Changing a two-helix minibinder against a DUF4252 protein

A phenylalanine sits on the strands of this site, among isoleucines and polar side chains, with a methionine-bearing loop nearby. The target is a DUF4252 domain-containing protein from the Bacteroidota/Chlorobiota group, and its sequence here may represent a single domain. All structures and binding outcomes described below are computed predictions, not measurements.

Target: MKKLCIYFLFLLFGFFNSMNAQDIKVHNFIGKQLNDVIANYGKPVHQDNSIPEMVSTFFKLPDRNYIFISDSSGVYQAQASLNYNTKDEAAEALTKFIKDCQSNTFISDTLSSEHIKLHKKGEKIDVTIFQMSSGKSQIKIEAAKTED

Starting binder: PELSPEKKELLKQFVQGAKSTIEKIEELIEMVESGDDPENILDLIDEILIIAAYIVSVYEKIMAQ

The predicted pose of the binder on its target:
């Protein structure tokens, strides 16, 4: 009977790790259909589909929000704003994000400690980090489809 | 002179977001006047603020062009 509790703990641990990895990597949805985004994040807090070539879809979580811009071919812009309680937590998250992007063929151009651009064929990412007046730090991820 | 494709897209995003913000503010006014649950009112305010922050970000990109 203790084996069942151990499996449950392993499932919970795997679930938490998977959620953290997906929370910042909104660029993985570039080129995906909007239904894939909704399947991943659930019900959006707002969607405007009045312009079929520029459908905007918004998601809100406690410490972050996401915005996706899509057309009939799929998502062509993805944005995330993520709040971290400390500067060190934000810096660690940024470092892991940049390293993961580089492992997936992105080339980085560090404009400053607070502003990094990444690109690869067909995609660009703009990353900024800044200090909020509350003492929390925010990371903004802005990904877009490019023609090359 | 003609707007670049990038600036034209940003202007469309700004107008779409502004229109959405107005519609949600109208919804908020109705909720306050009808005496809706305060938690629902605060949730709608949070949604409006998310869209407004998006619009500000879009405007900043327009001005950086």
């Amino acid at each position: 009977m203790k084996k069942l509790c151990i499996y449950f703990l392993f499932l919970l641990f795997g679930f938490f790790n998977s959620m953290n990895a997906q929370d910042i990597k909104v660029h993985n949805f570039i080129g995906k259909q909007l239904n894939d985004v909704i399947a991943n994040y659930g019900k959006p807090v707002h969607q405007d589909n009045s312009i079929p070539e520029m459908v905007s879809t918004f998601f809100k979580l406690p410490d972050r929000n996401y915005i996706f811009i899509s057309d009939s071919s799929g998502v062509y812009q993805a944005q995330a704003s993520l709040n971290y309680n400390t500067k060190d937590e934000a810096a660690e998250a940024l470092t892991k994000f940049i390293k993961d992007c580089q492992s997936n063929t992105f080339i980085s151009d560090t404009l400053s400690s607070e502003h990094i651009k990444l690109h690869k064929k067909g995609e660009k990412i703009d990353v900024t980090i800044f200090q909020m007046s509350s003492g929390k730090s925010q990371i903004k991820i802005e990904a877009a489809k490019t023609e090359d | 002179p003609e707007l670049s494709p990038e600036k034209k897209e940003l202007l469309k995003q700004f107008v779409q977001g502004a229109k959405s913000t107005i519609e949600k503010i109208e919804e908020l006014i109705e909720m306050v006047e009808s005496g809706d649950d305060p938690e629902n009112i605060l949730d709608l305010i949070d949604e409006i603020l998310i869209i407004a922050a998006y619009i500000v970000s879009v405007y900043e990109k327009i001005m950086a062009q």

The binder's first helix meets target residues H46, D48, M54, S56, Y76 and Q77, largely through polar side chains. Its second helix lies across target F58 and I67, with salt bridges to target K60 and E142. Each design changes the template, meaning the best binder so far, and is compared with it.

What does I50L do in the second helix? The design is superior by the score and becomes the template. Leucine touches the same target residues as isoleucine: F58, K60 and N65. Binder S57 gains a hydrogen bond to target K140, while binder D46 loses its salt bridge and binder Y54 leaves target Q79. Leucine's greater helix preference may help.

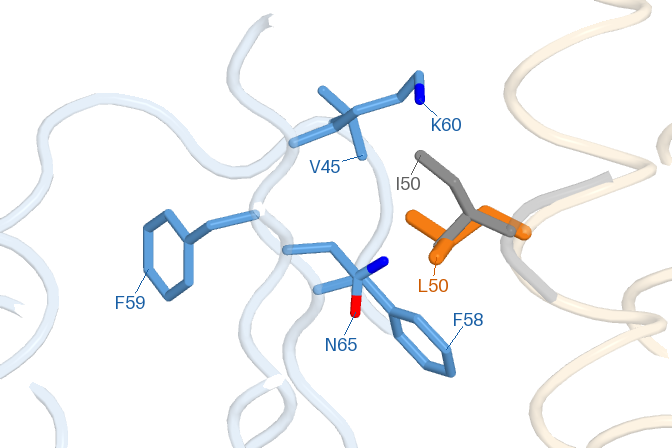
I50L near target F58, K60 and N65, with the old side chain gray, the new one orange and target residues blue. The close-ups each come from a single predicted structure, whose polar contacts are dashed; some don't hold up in repeat predictions, and the text doesn't count them.

How does Q16M+S20H+Y54I fare? Computed binding goes down sharply, and the binder adopts another pose. Binder Q16 and S20 had hydrogen-bonded to target M54, S56, H46 and D48; their replacements instead touch the loop around target I51. Binder position 54 moves from target F58 and I67 to I69 and Y76. No single change can be blamed.

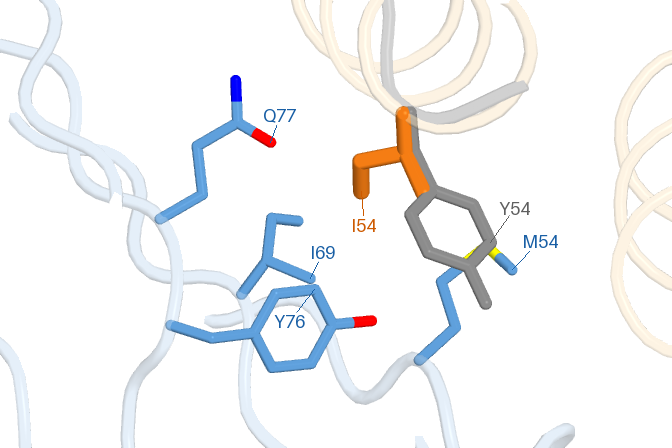
Y54I near target I69 and Y76, with the two binders superimposed.

What follows from E47V? The modelled interface improves, and the change is kept. The glutamate only grazed target V45, whereas valine rests against it. Pairing two small nonpolar side chains plausibly outweighs the loss of the bond between binder S57 and target K140.

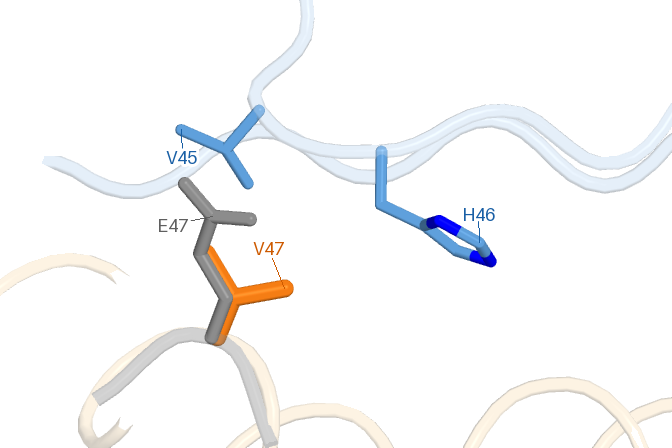
E47V beside target V45 and H46.

What happens with Q16D+K24Q+I51S? The design is far inferior by the score, with no reliable placement on the target. In the template, binder Q16 lies against target D48, K24 against H46, and I51 against H46 and F58. Aspartate might repel D48 and serine offers little nonpolar surface, but these effects cannot be separated.

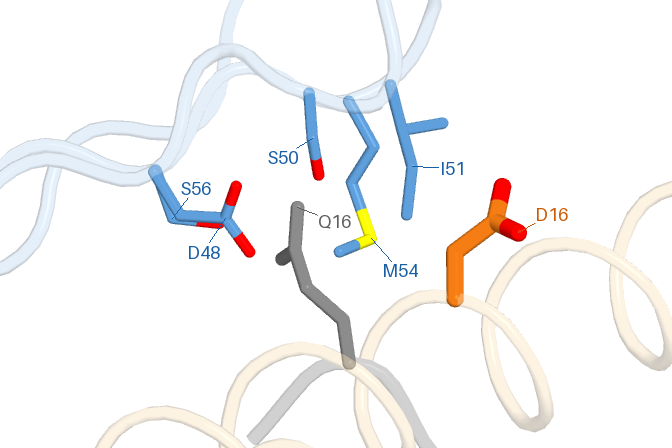
Q16D near target D48, M54 and S56.

What is the effect of K12P in the first helix? The modelled interface deteriorates greatly. Proline still touches target M54, as lysine did, but binder E9 loses its hydrogen bond and packing with target Y76. Proline lacks a backbone NH and probably distorts the helix.

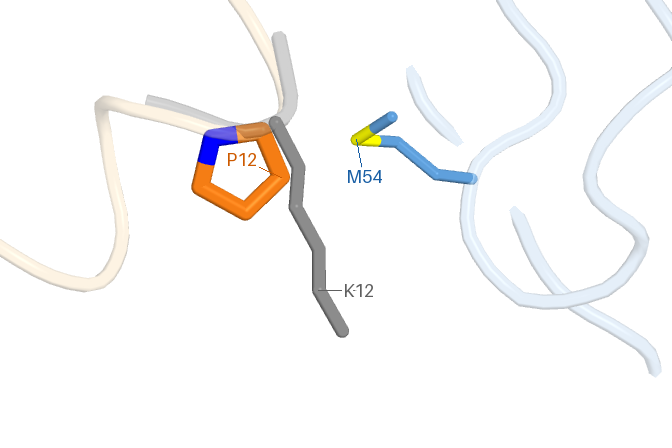
K12P beside target M54.

How does I51E compare? Computed binding falls steeply, and no dependable pose emerges. The binder's isoleucine had covered target H46 and F58. Burying a carboxylate against a phenyl ring means giving up water for little return, so this position appears to need nonpolar packing.

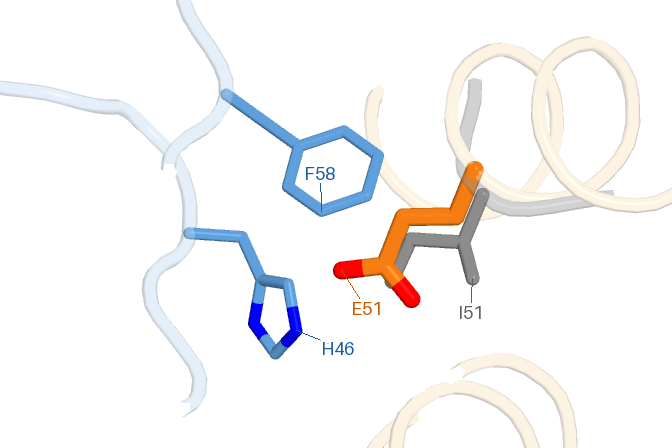
I51E near target H46 and F58, overlaid on the template's pose.

Where does Q13N lead? It is much inferior by the score. Asparagine keeps the contact with target M54 but, one carbon shorter, apparently cannot reach target Q77 to hydrogen-bond. Binder E9 also leaves target Y76 and binder K12 leaves target M54, suggesting that this end of the helix loosens.

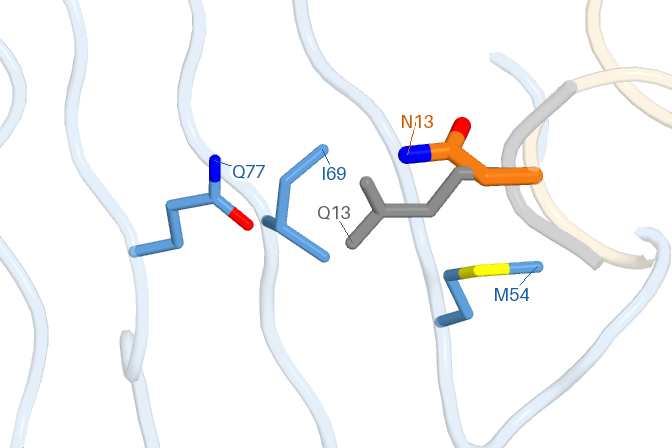
Q13N among target M54, I69 and Q77.

What does D46Y bring to the second helix? Computed binding goes down. Both side chains touch target K60, and the design even adds contacts from binder E9 to target M54 and binder V47 to target H46. The contacts do not explain the decline, though removing a negative charge near a lysine may matter.

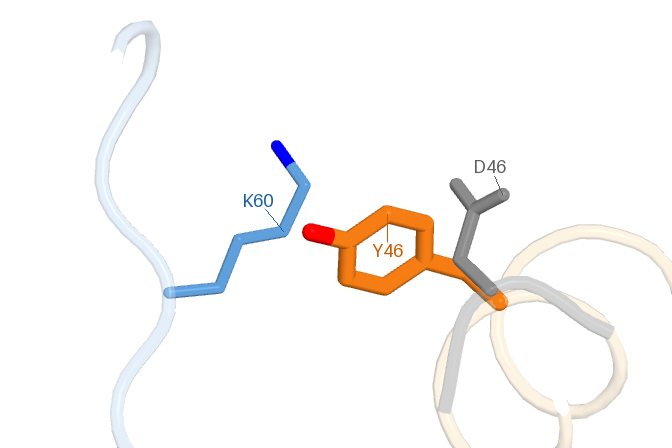
D46Y beside target K60.

How does S20D+Y54F+I55V perform? The modelled interface improves, and all three changes enter the template. Binder D20 retains serine's hydrogen bond to target H46 and packs against H46 and D48, although it trades a bond with D48 for a like-charge approach. Binder F54 covers target F58, I67 and I69 as tyrosine did, and position 55 has no lasting contact either way. This design alone cannot assign the credit.

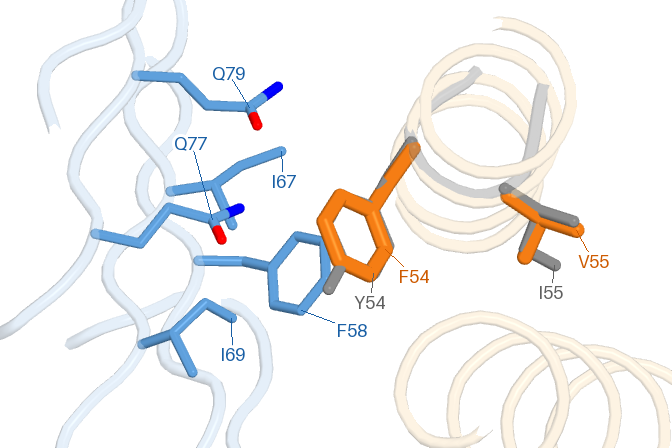
Y54F+I55V near target F58, I67 and I69.

What comes of I51Y+F54Y+K61R? Computed binding drops a long way as the pose shifts. Binder positions 51 and 54 leave target F58 for target M54 and Y76, respectively. Binder R61 touches target E147, replacing the lysine's salt bridge to E142, and binder E9 and K12 lose their contacts. Added bulk at 51 is one possible cause.

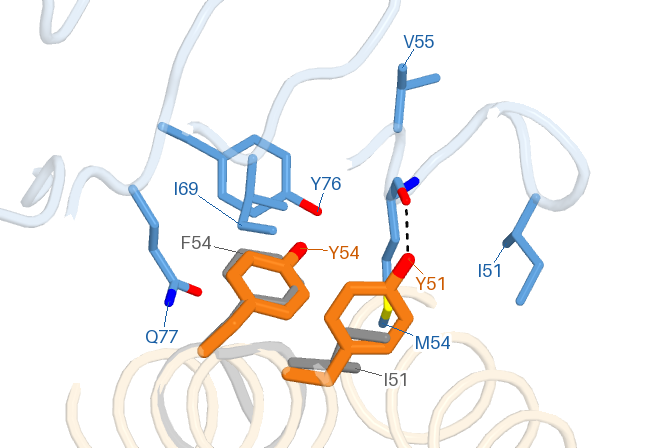
F54Y+I51Y near target M54 and Y76, with the two binders superimposed.

What about F54Y alone? The score is essentially unchanged, and the template keeps phenylalanine. Either ring covers target F58, I67 and I69, so the hydroxyl seems unimportant. This suggests that the earlier gain came from S20D, I55V or both, and that F54Y alone does not account for the preceding shift.

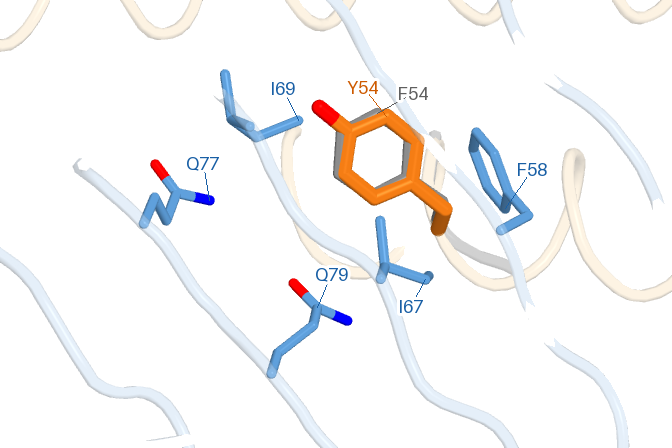
F54Y against target F58, I67 and I69.

How does Q16S+L50I+I51Y turn out? The modelled interface deteriorates markedly. Binder S16 bonds to target D48 but gives up glutamine's bonds to the target M54 backbone and S56. Binder I50 keeps leucine's contacts and adds target K60, while binder Y51 stays on target H46 and F58 and bonds to H46. New contacts evidently do not guarantee a better fit.

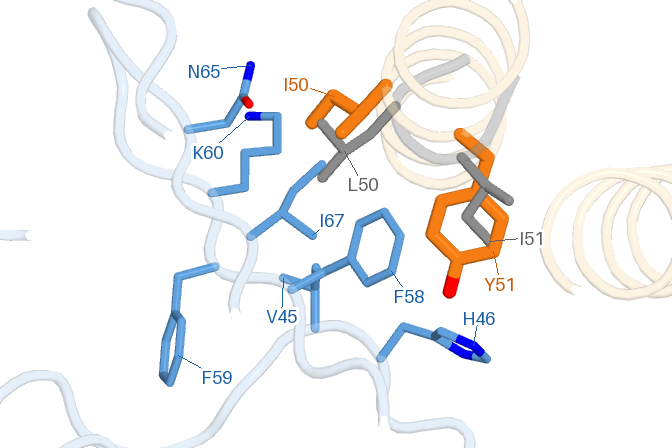
L50I+I51Y near target H46, F58, K60 and N65.

What results from Q16E+D20N+L50A? The design is far inferior by the score and has no convincing pose. Glutamate puts a charge near target D48, asparagine removes one beside target H46, and alanine offers less surface to target F58 and N65. Any of these could contribute.

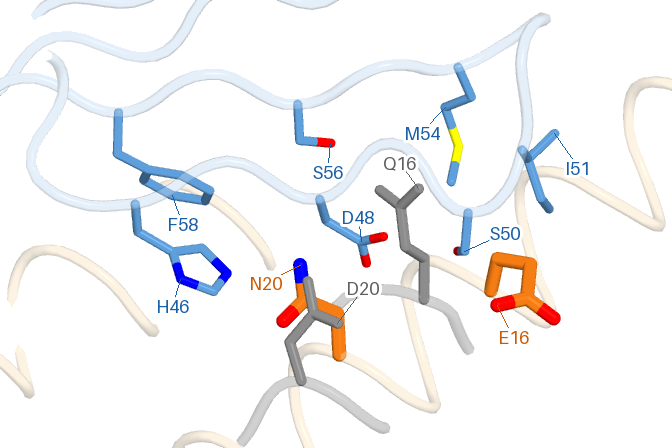
Q16E+D20N near target H46, D48, M54 and S56.

What does Q16S do by itself? Computed binding goes down, though less than when L50I+I51Y accompanied it. Serine again bonds to target D48 and no longer reaches target M54 or S56. Glutamine's length and its amide, which both donates and accepts hydrogen bonds, seem suited to joining loop and strand.

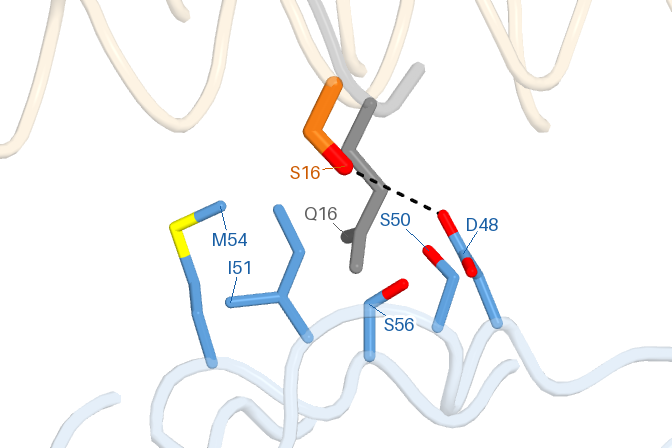
Q16S near target D48, M54 and S56.

How does E9M fare, early in the first helix? The modelled interface deteriorates. Glutamate packed against target Y76 and hydrogen-bonded to it; methionine touches target M54 instead, and binder Q13 loses its contact there. Losing the polar link to Y76 is a likely cause.

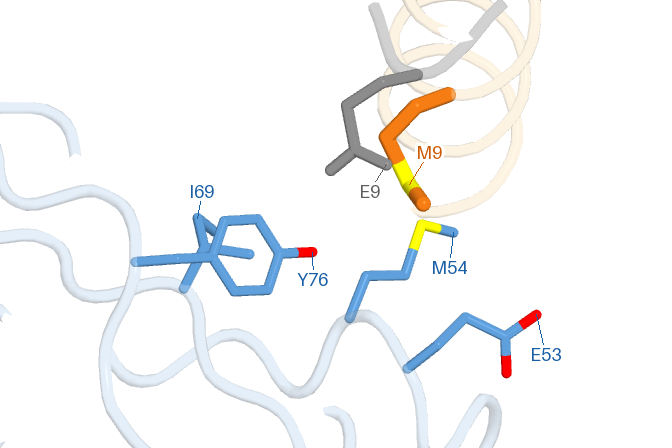
E9M near target M54 and Y76.

And E9D at the same position? Computed binding stays about level, so the template retains glutamate. Aspartate preserves both the hydrogen bond and the packing with target Y76, suggesting that the carboxylate matters more than its reach.

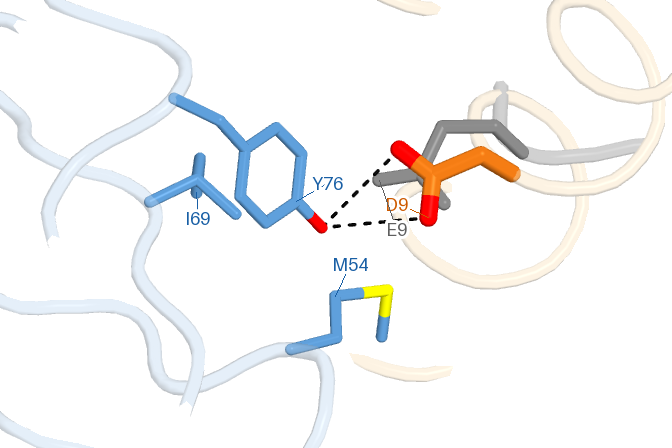
E9D near target Y76 and M54.

What is the outcome of Q16K+I51Y+K61E? It is greatly inferior by the score, and the binder's position is uncertain. The changes remove the amide that bonded to target M54 and S56, enlarge the side chain over target F58, and turn the partner of target E142 negative. Their individual costs are unknown.

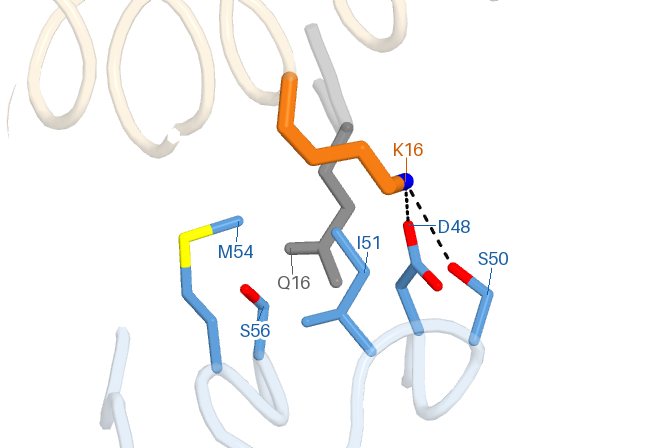
Q16K near target D48, M54 and S56.

What happens with L50Q+I51L+K61M? Computed binding goes down heavily, without a trustworthy pose. One side chain facing target F58 becomes polar, its neighbor changes branching, and methionine cannot form the salt bridge to target E142. The combination does not show whether leucine alone would suit binder position 51.

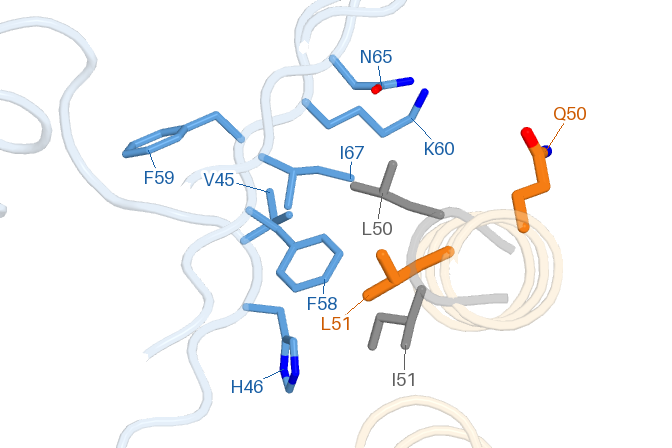
L50Q+I51L near target H46, F58 and N65, overlaid on the template's pose.

How does Q13L compare? The modelled interface deteriorates, though less than with Q13N. Leucine keeps the contact with target M54 and adds I69, but cannot hydrogen-bond to target Q77. Both replacements lose that bond, which points to its value; leucine's extra packing may partly compensate.

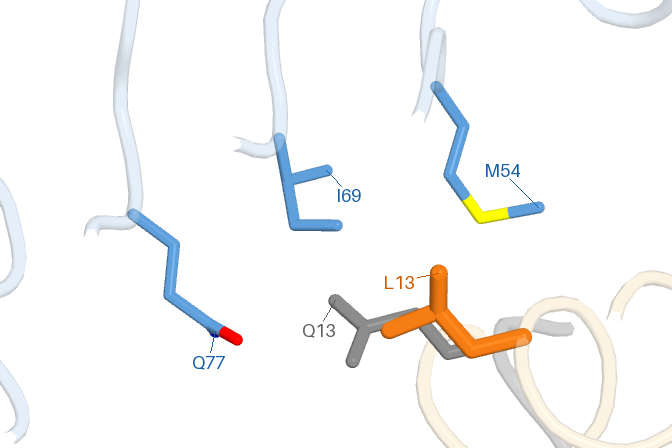
Q13L among target M54, I69 and Q77.

The best design overall carries S20D+E47V+I50L+Y54F+I55V. It is far superior to the starting binder by the score, and its interface is predicted with confidence.

Final binder: PELSPEKKELLKQFVQGAKDTIEKIEELIEMVESGDDPENILDLIDVILLIAAFVVSVYEKIMAQ

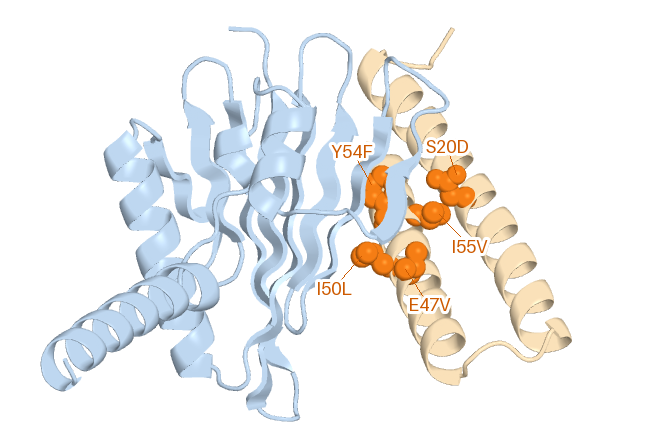
The whole final complex, with the target pale blue, the binder pale orange and side chains that differ from the start as orange spheres.

For this target, the predictions favor a nonpolar face on the binder's second helix: valine at 47 against target V45, leucine at 50 and isoleucine at 51 over target F58, and phenylalanine or tyrosine at 54 across target F58, I67 and I69. At the edges, aspartate is preferred to tyrosine at binder 46, near target K60. Binder K61 pairs with target E142, although it was never changed alone.

On the first helix, the predictions favor well-placed polar groups: a carboxylate at 9 for target Y76, glutamine at 13 for target Q77, and glutamine at 16 for the target M54 backbone and S56. Aspartate at 20 is accommodated beside target H46. They argue against proline at binder 12, a negative charge at 51, shortening either glutamine, and exchanging the hydrogen bonds at 9 or 13 for nonpolar contact. Tyrosine at 51 is also suspect, though it appears only in combinations.